The starting design was a nanobody of 124 residues, directed against an archaeal protein containing a pyridoxamine 5'-phosphate oxidase N-terminal domain.

Target: MGKRDEFLQSQKILRLSTIDKKTPHIVPVWYRYSGKKFYIGTNTKTEKAKNVKRNKHVAFCVDVGIKSPDIYGVMGQGEASLILENTKVKLIAKKILLRYFDDIENKSAKELLDDTDCIIEIIPKKFSVWSY

Starting nanobody: QVQLVESGGGSVQAGGSLRLSCAASGSISSNFAMAWFRQAPGKGREGVAVIGSSPYYADAVKGRFTISQDNAKNTLYLQMNSLKPEDTAMYYCAAISRIDFRAFGLLPGNVSYWGQGTQVTVSS

The predicted pose of the binder on its target:
Amino acid sequence: MGKRDEFLQSQKILRLSTIDKKTPHIVPVWYRYSGKKFYIGTNTKTEKAKNVKRNKHVAFCVDVGIKSPDIYGVMGQGEASLILENTKVKLIAKKILLRYFDDIENKSAKELLDDTDCIIEIIPKKFSVWSY
Amino acid sequence: QVQLVESGGGSVQAGGSLRLSCAASGSISSNFAMAWFRQAPGKGREGVAVIGSSPYYADAVKGRFTISQDNAKNTLYLQMNSLKPEDTAMYYCAAISRIDFRAFGLLPGNVSYWGQGTQVTVSS
């Protein structure tokens, strides 16, 4: 597993850009990187989910560091789709939430799992990596 | 379809009070946190308060503003006391998913539903 993929698996915040007609929209998200894809748990009524439904093209950025030699980042473009089937949504959402909670039985984690009704799946098409 | 309608804005002198109301139509309830944002002229929208068992307030309004909700009327309120000229802004009712609120707080980009806003003007 290469340095890029290890980095993406280890980090906790991804900046996701989606398109609202001709206007870019950008927000931070919790995510999981697995099988060379990104997964984001959300609600179908959020702007990011509505934007992906209308336009599959997305951009992303994950980065760390403010001083050399600890600067590393990955950004890119990809195609996103929504996963809506409930059993699949809950399975993937559980895997995402366990990156941020120690136990899925935690009250907050269970509430967020219940609130999750879709997954944004991103297939990356381009990567840019920087290190300094 | 969800609609949020604010009312109660107006002009007051510094030190005065206003109470904003937000009537929600449609079914917003269980997956969203209800909140107030504001936008001063030439500025971005900023979070003001979010309802909850332990309500959140922006530092600039703590101790002066109180958020509350009447579940029977499906109405959110913002009681604004000791108003200052810097409170002058368009005030928006908003619904934000609990996931987005838990992860990143009151980010305007994460708001799912906005009201049209009500103007508050505070003169010195």

The nanobody, numbered here sequentially along its chain, sat on the target mainly through CDR3. Its Phe104 lay against the target's Ile13, Pro28, Val29 and Trp30, while its Asp100 formed a salt bridge with the target's Lys48. From CDR1, Phe32 reached the target's Asn43 and Lys45. All structures and outcomes were computed with a predictive model, not measured. Each variant was built on, and compared with, the best design so far, called the incumbent.

Honestly, the N110D mutant looked like a large step backward in predicted binding. The binder's Asn110, in CDR3, had rested on the target's Val27, but with aspartate the model found no reliable pose. The two side chains are close in size, so a charge beside that nonpolar strand residue may have been costly.

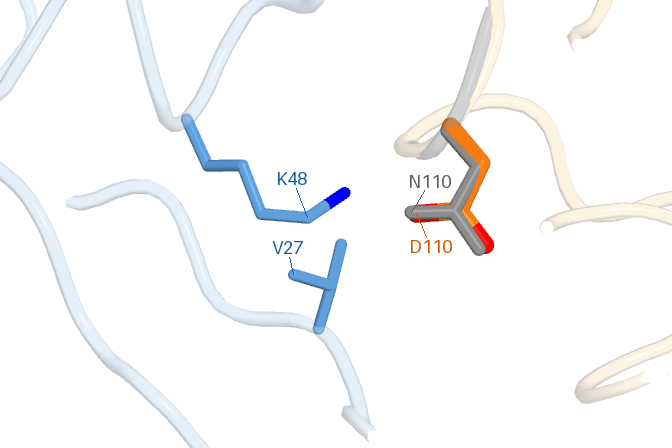
N110D near the target's Val27 and Lys48, with the variant laid onto the earlier pose, the old side chain gray, the new one orange and target residues blue. Each close-up shows one of several predicted models, with close polar atoms joined by dashes; only those that persist from model to model count as bonds in the text.

Introduced into the binder, F32M gave a predicted affinity that was essentially conserved. Methionine kept the phenylalanine's contact with the target's Lys45 but lost the one with Asn43. A flexible hydrophobic side chain could apparently stand in for the ring.

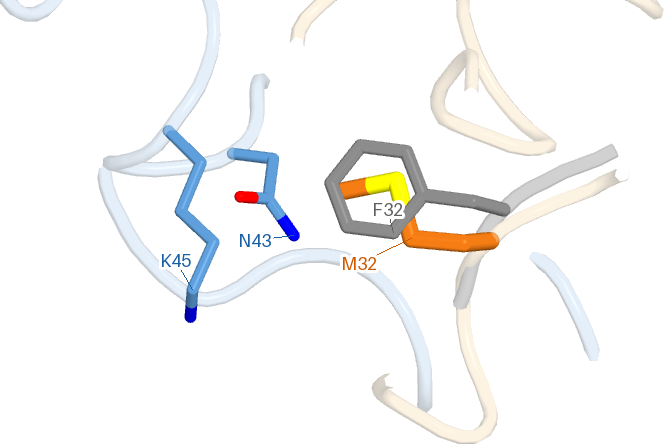
F32M with the target's Asn43 and Lys45.

Under G109S, modelled binding to the target was about the same. Glycine and serine at this CDR3 position both hydrogen-bonded to the target's His25 through their backbone, which probably explains why a small added side chain mattered little.

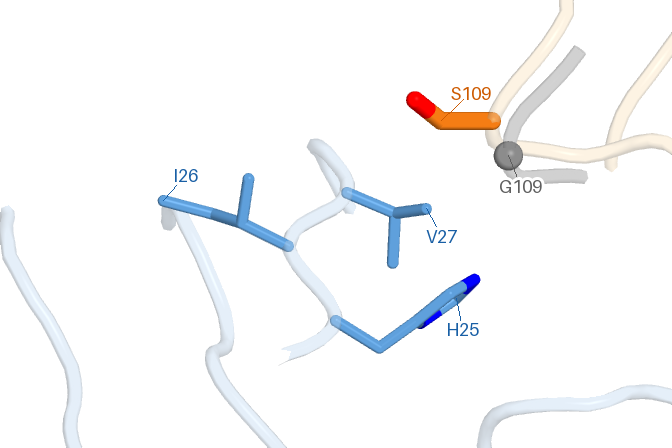
G109S with the target's His25, Ile26 and Val27.

Per the model, N31T probably did not alter affinity for the target. The binder's Asn31, in CDR1, only grazed the target's Asn43 and Asp115, and threonine grazed Asn43 alone. Little was given up or gained.

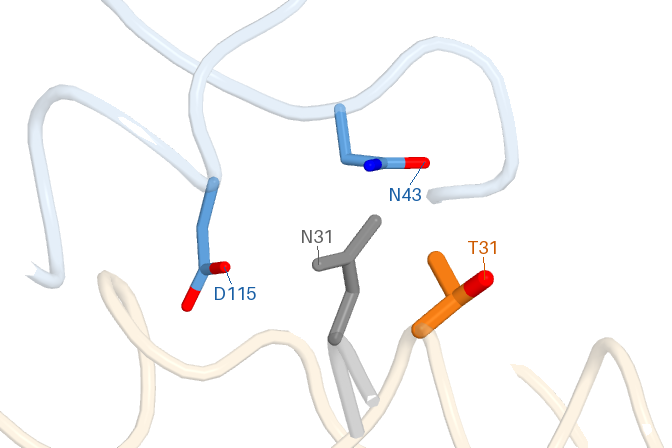
N31T with the target's Asn43 and Asp115.

The S112D mutant looked like an improvement in predicted binding. The binder's Ser112, in CDR3, had only brushed the target's Lys45, Thr46, Glu47 and Lys50. Aspartate settled against Thr46 and hydrogen-bonded to the backbone of Glu47, while the binder's Tyr113 gained a hydrogen bond to the backbone of Lys45. A carboxylate is a good acceptor for a backbone NH, and the nearby lysines may also have favored its charge. This variant became the incumbent.

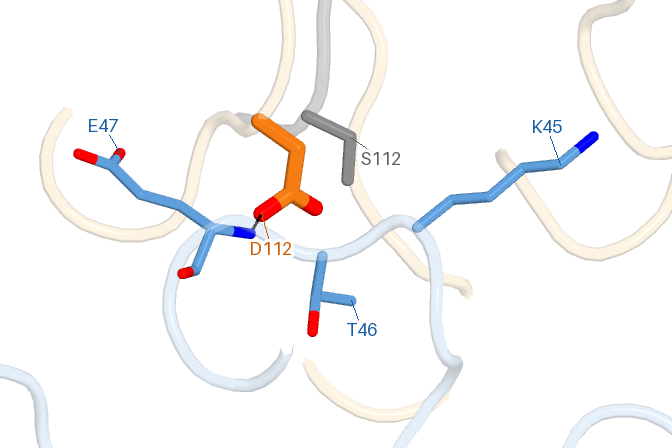
S112D with the target's Lys45, Thr46 and Glu47.

Introduced into this incumbent, F32Q gave a severely compromised predicted affinity. Phenylalanine had by then been lying against the target's Lys45 and Thr46, whereas glutamine hardly reached Lys45. The binder's Tyr113 lost its new hydrogen bond, although its Ile99 gained contact with the target's Asp115. Since methionine had been tolerated, the position seemed to need nonpolar bulk more than an aromatic ring.

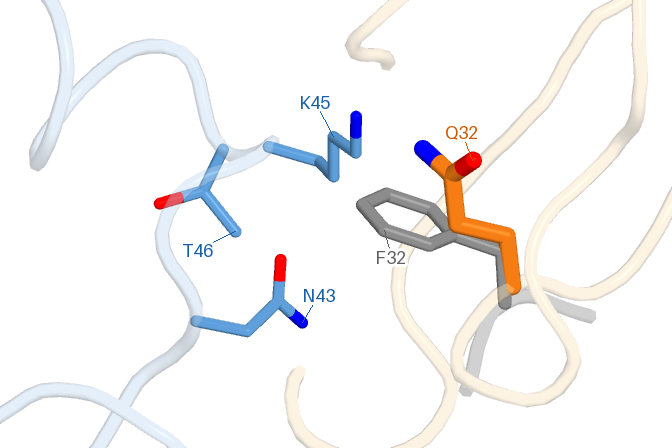
F32Q with the target's Asn43, Lys45 and Thr46.

Under V111R, predicted binding was far worse. The binder's Val111, in CDR3, had no persistent contact with the target, yet arginine left the model unable to place the nanobody reliably. No lost contact explains this, though a long, charged side chain may have disturbed the loop's shape.

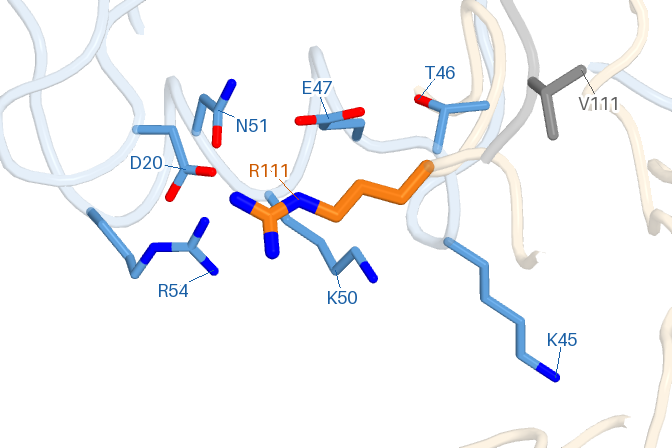
V111R, laid onto the earlier pose, with target residues including Lys45, Thr46, Glu47 and Lys50.

Per the model, A103M probably lowered affinity sharply. Both alanine and methionine at this CDR3 position touched the target's Trp30, but the surroundings rearranged. The binder's Arg102 lost its contact with the target's Phe101 and a hydrogen bond to Ser108, meeting Glu111 instead. The binder's Asn31 traded packing on the target's Asp115 for a hydrogen bond to it, and Ile99 also reached that aspartate. The likely reading is that the larger side chain displaced its neighbors.

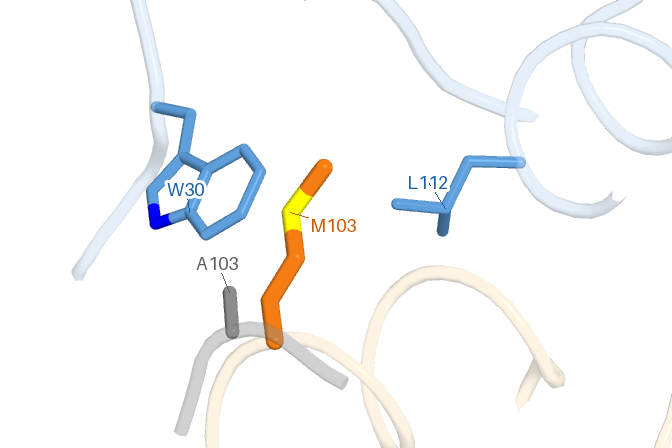
A103M with the target's Trp30 and Leu112.

The F104L mutant looked like a major step backward in the prediction. The binder's Phe104 had covered the hydrophobic patch formed by the target's Ile13, Pro28, Val29 and Trp30, and with leucine no dependable pose emerged. Leucine is also hydrophobic, so the ring's size and flat face were probably what mattered.

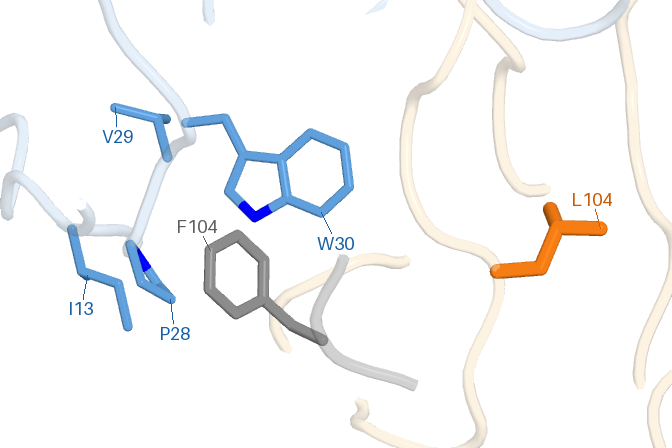
F104L, laid onto the earlier pose, with the target's Ile13, Pro28, Val29 and Trp30.

Introduced into CDR3, I99L gave an improved predicted affinity. Isoleucine had packed against the target's Leu112, whereas leucine touched Gly41, Leu112 and Thr116 only lightly. These contacts do not explain the gain, although moving the branch point away from the backbone may have eased the loop's fit. The edit was carried forward with S112D.

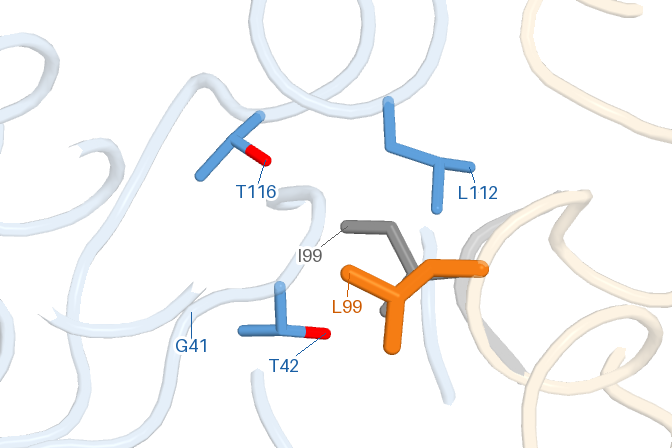
I99L with the target's Gly41, Thr42, Leu112 and Thr116.

Under R98Y, modelled binding was worse. The binder's Arg98, in CDR3, had formed a salt bridge with the target's Asp115, while tyrosine merely skimmed Leu112 and Asp115. The binder's Leu99 gained packing against the target's Trp30 and Leu112, but this apparently could not repay the lost charge pair.

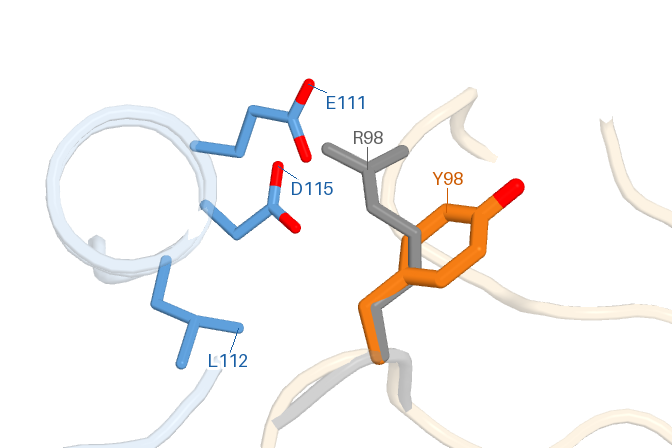
R98Y with the target's Glu111, Leu112 and Asp115.

Per the model, R102S probably lowered affinity a great deal. The binder's Arg102 had lain against the target's Phe101 and Leu112. Serine touched Trp30 instead, and the binder's Arg98 added packing on the target's Asp115. Arginine offers a long aliphatic stem and a flat end group as well as charge, and serine was presumably too short to cover the same surface.

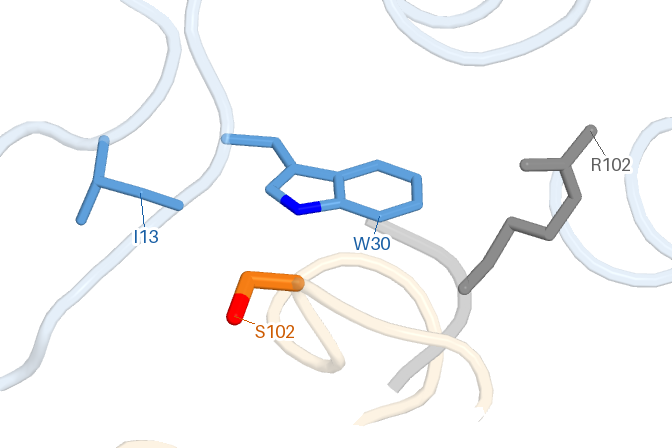
R102S with the target's Ile13 and Trp30, the old binder laid onto the new pose.

The N31S mutant looked like a step forward in predicted binding. Asparagine had rested against the target's Asp115, and serine kept that contact while adding a hydrogen bond. The binder's Phe32 regained contact with the target's Asn43, though Tyr113 lost its bond to the Lys45 backbone. A small hydroxyl seemed to suit the carboxylate. Threonine had brought no gain, perhaps because of its extra methyl group or the earlier background. The incumbent now carried S112D+I99L+N31S.

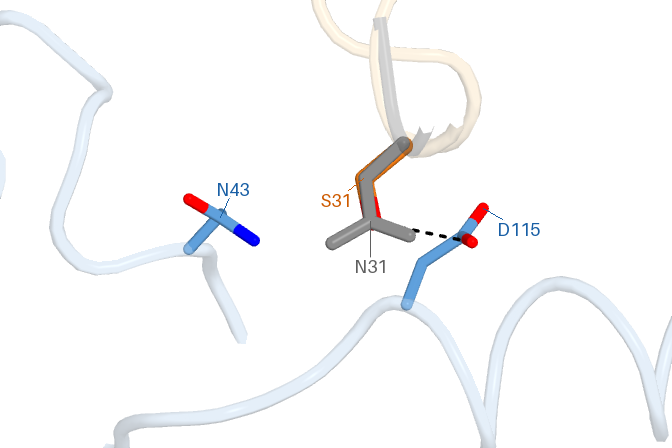
N31S with the target's Asn43 and Asp115.

Introduced into that design, N110M gave a much weaker predicted affinity. Unlike asparagine, methionine held no lasting contact with the target's Val27 or any other target residue, and the pose shifted. The binder's Phe32 left the target's Asn43 and Thr46, and the salt bridge from its Arg98 to Asp115 broke. Aspartate's charge therefore could not be the whole story at this position.

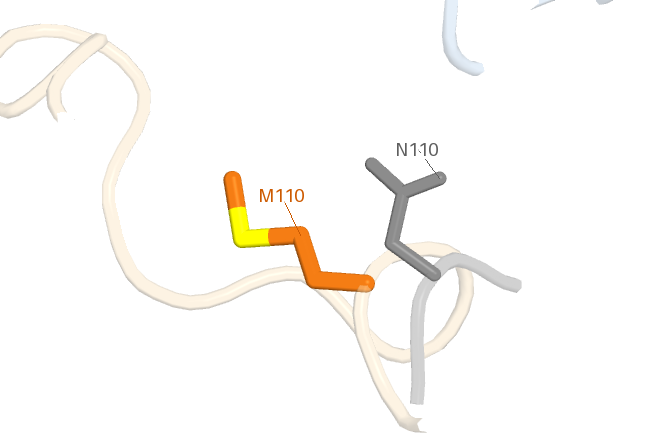
N110M with the old binder laid onto the new pose and no target residue near enough to draw.

Under N110W, predicted binding was far worse. Where asparagine had sat against the target's Val27, tryptophan yielded no trustworthy pose. With charged, flexible and aromatic replacements all faring badly, the compact neutral amide may have been needed to fit the site or shape CDR3.

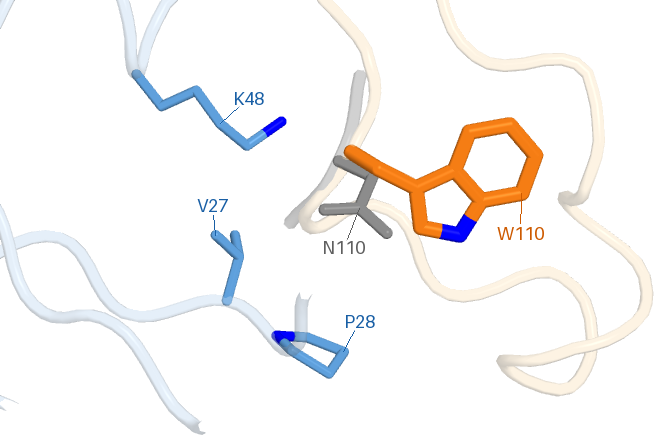
N110W, laid onto the earlier pose, with the target's Val27, Pro28 and Lys48.

Per the model, V111R, tried again on the newer incumbent, probably lowered affinity drastically. Valine now grazed the target's Glu47, but arginine once more gave no reliable pose, despite that potential charge partner. The repeat suggested a problem with arginine at this position that did not depend on the intervening edits.

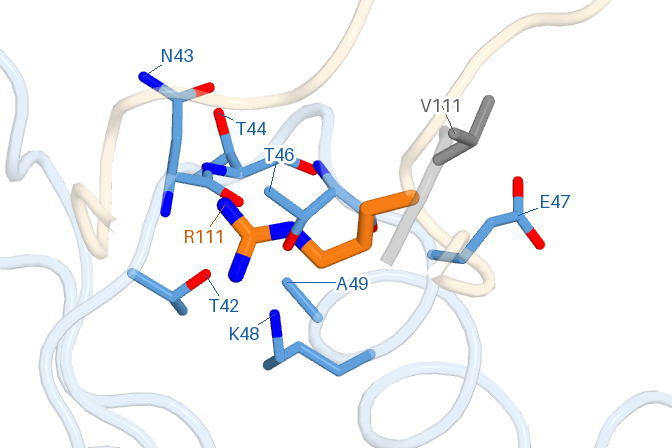
V111R, laid onto the earlier pose, with target residues including Thr46, Glu47 and Lys48.

The F32Y mutant looked like a step backward in modelled binding. Phenylalanine had packed against the target's Asn43, Lys45 and Thr46, whereas tyrosine packed only on Lys45 and hydrogen-bonded to the Thr46 backbone. The binder's Ser31 switched its hydrogen bond from the target's Asp115 to Asn43. The new bond apparently did not offset the disturbed packing, which fit the preference for a nonpolar side chain suggested by methionine and glutamine.

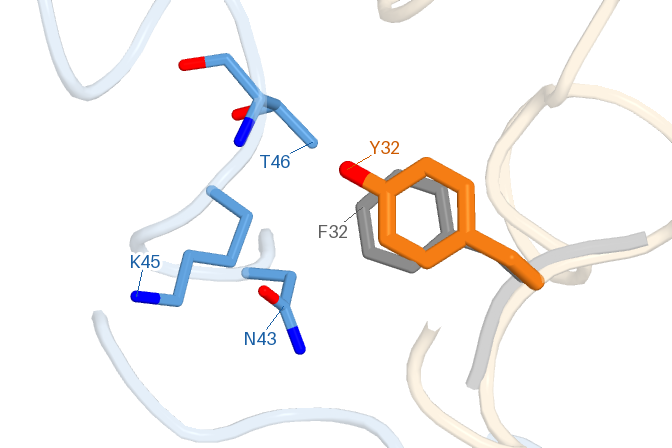
F32Y with the target's Asn43, Lys45 and Thr46.

The best design overall was N31S+I99L+S112D. It was predicted to bind far better than the start, with a confidently modelled interface in which the binder's Tyr113 hydrogen-bonded to the target's Lys50.

Final nanobody: QVQLVESGGGSVQAGGSLRLSCAASGSISSSFAMAWFRQAPGKGREGVAVIGSSPYYADAVKGRFTISQDNAKNTLYLQMNSLKPEDTAMYYCAAISRLDFRAFGLLPGNVDYWGQGTQVTVSS

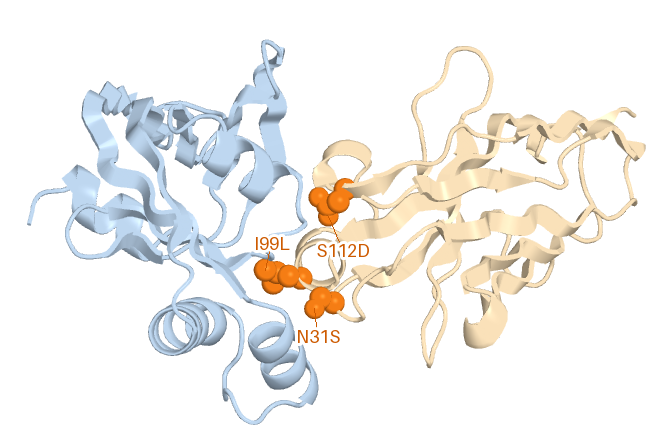
The final complex, with the target pale blue, the binder pale orange and the side chains that differ from the start as orange spheres.

The predictions favored a binder that covered this target's hydrophobic surface closely and paired with the polar groups around it. Phe104 supplied a broad ring for the target's Ile13, Pro28, Val29 and Trp30, with a small Ala103 beside it and a long Arg102 across the target's Phe101 and Leu112. The target's Asp115 was best served by the binder's cationic Arg98 and small, hydrogen-bonding Ser31. The target's stretch from Asn43 to Glu47 suited a nonpolar side chain at binder position 32 and aspartate at 112. Leucine was preferred to isoleucine at 99, and glycine or serine served at 109. The salt bridge from the binder's Asp100 to the target's Lys48 persisted but was never tested.

The predictions argued against shrinking binder positions 102 or 104, enlarging 103, giving up the charge at 98, adding polar groups at 32, replacing Asn110, and placing arginine at 111, however little the valine there touched the target.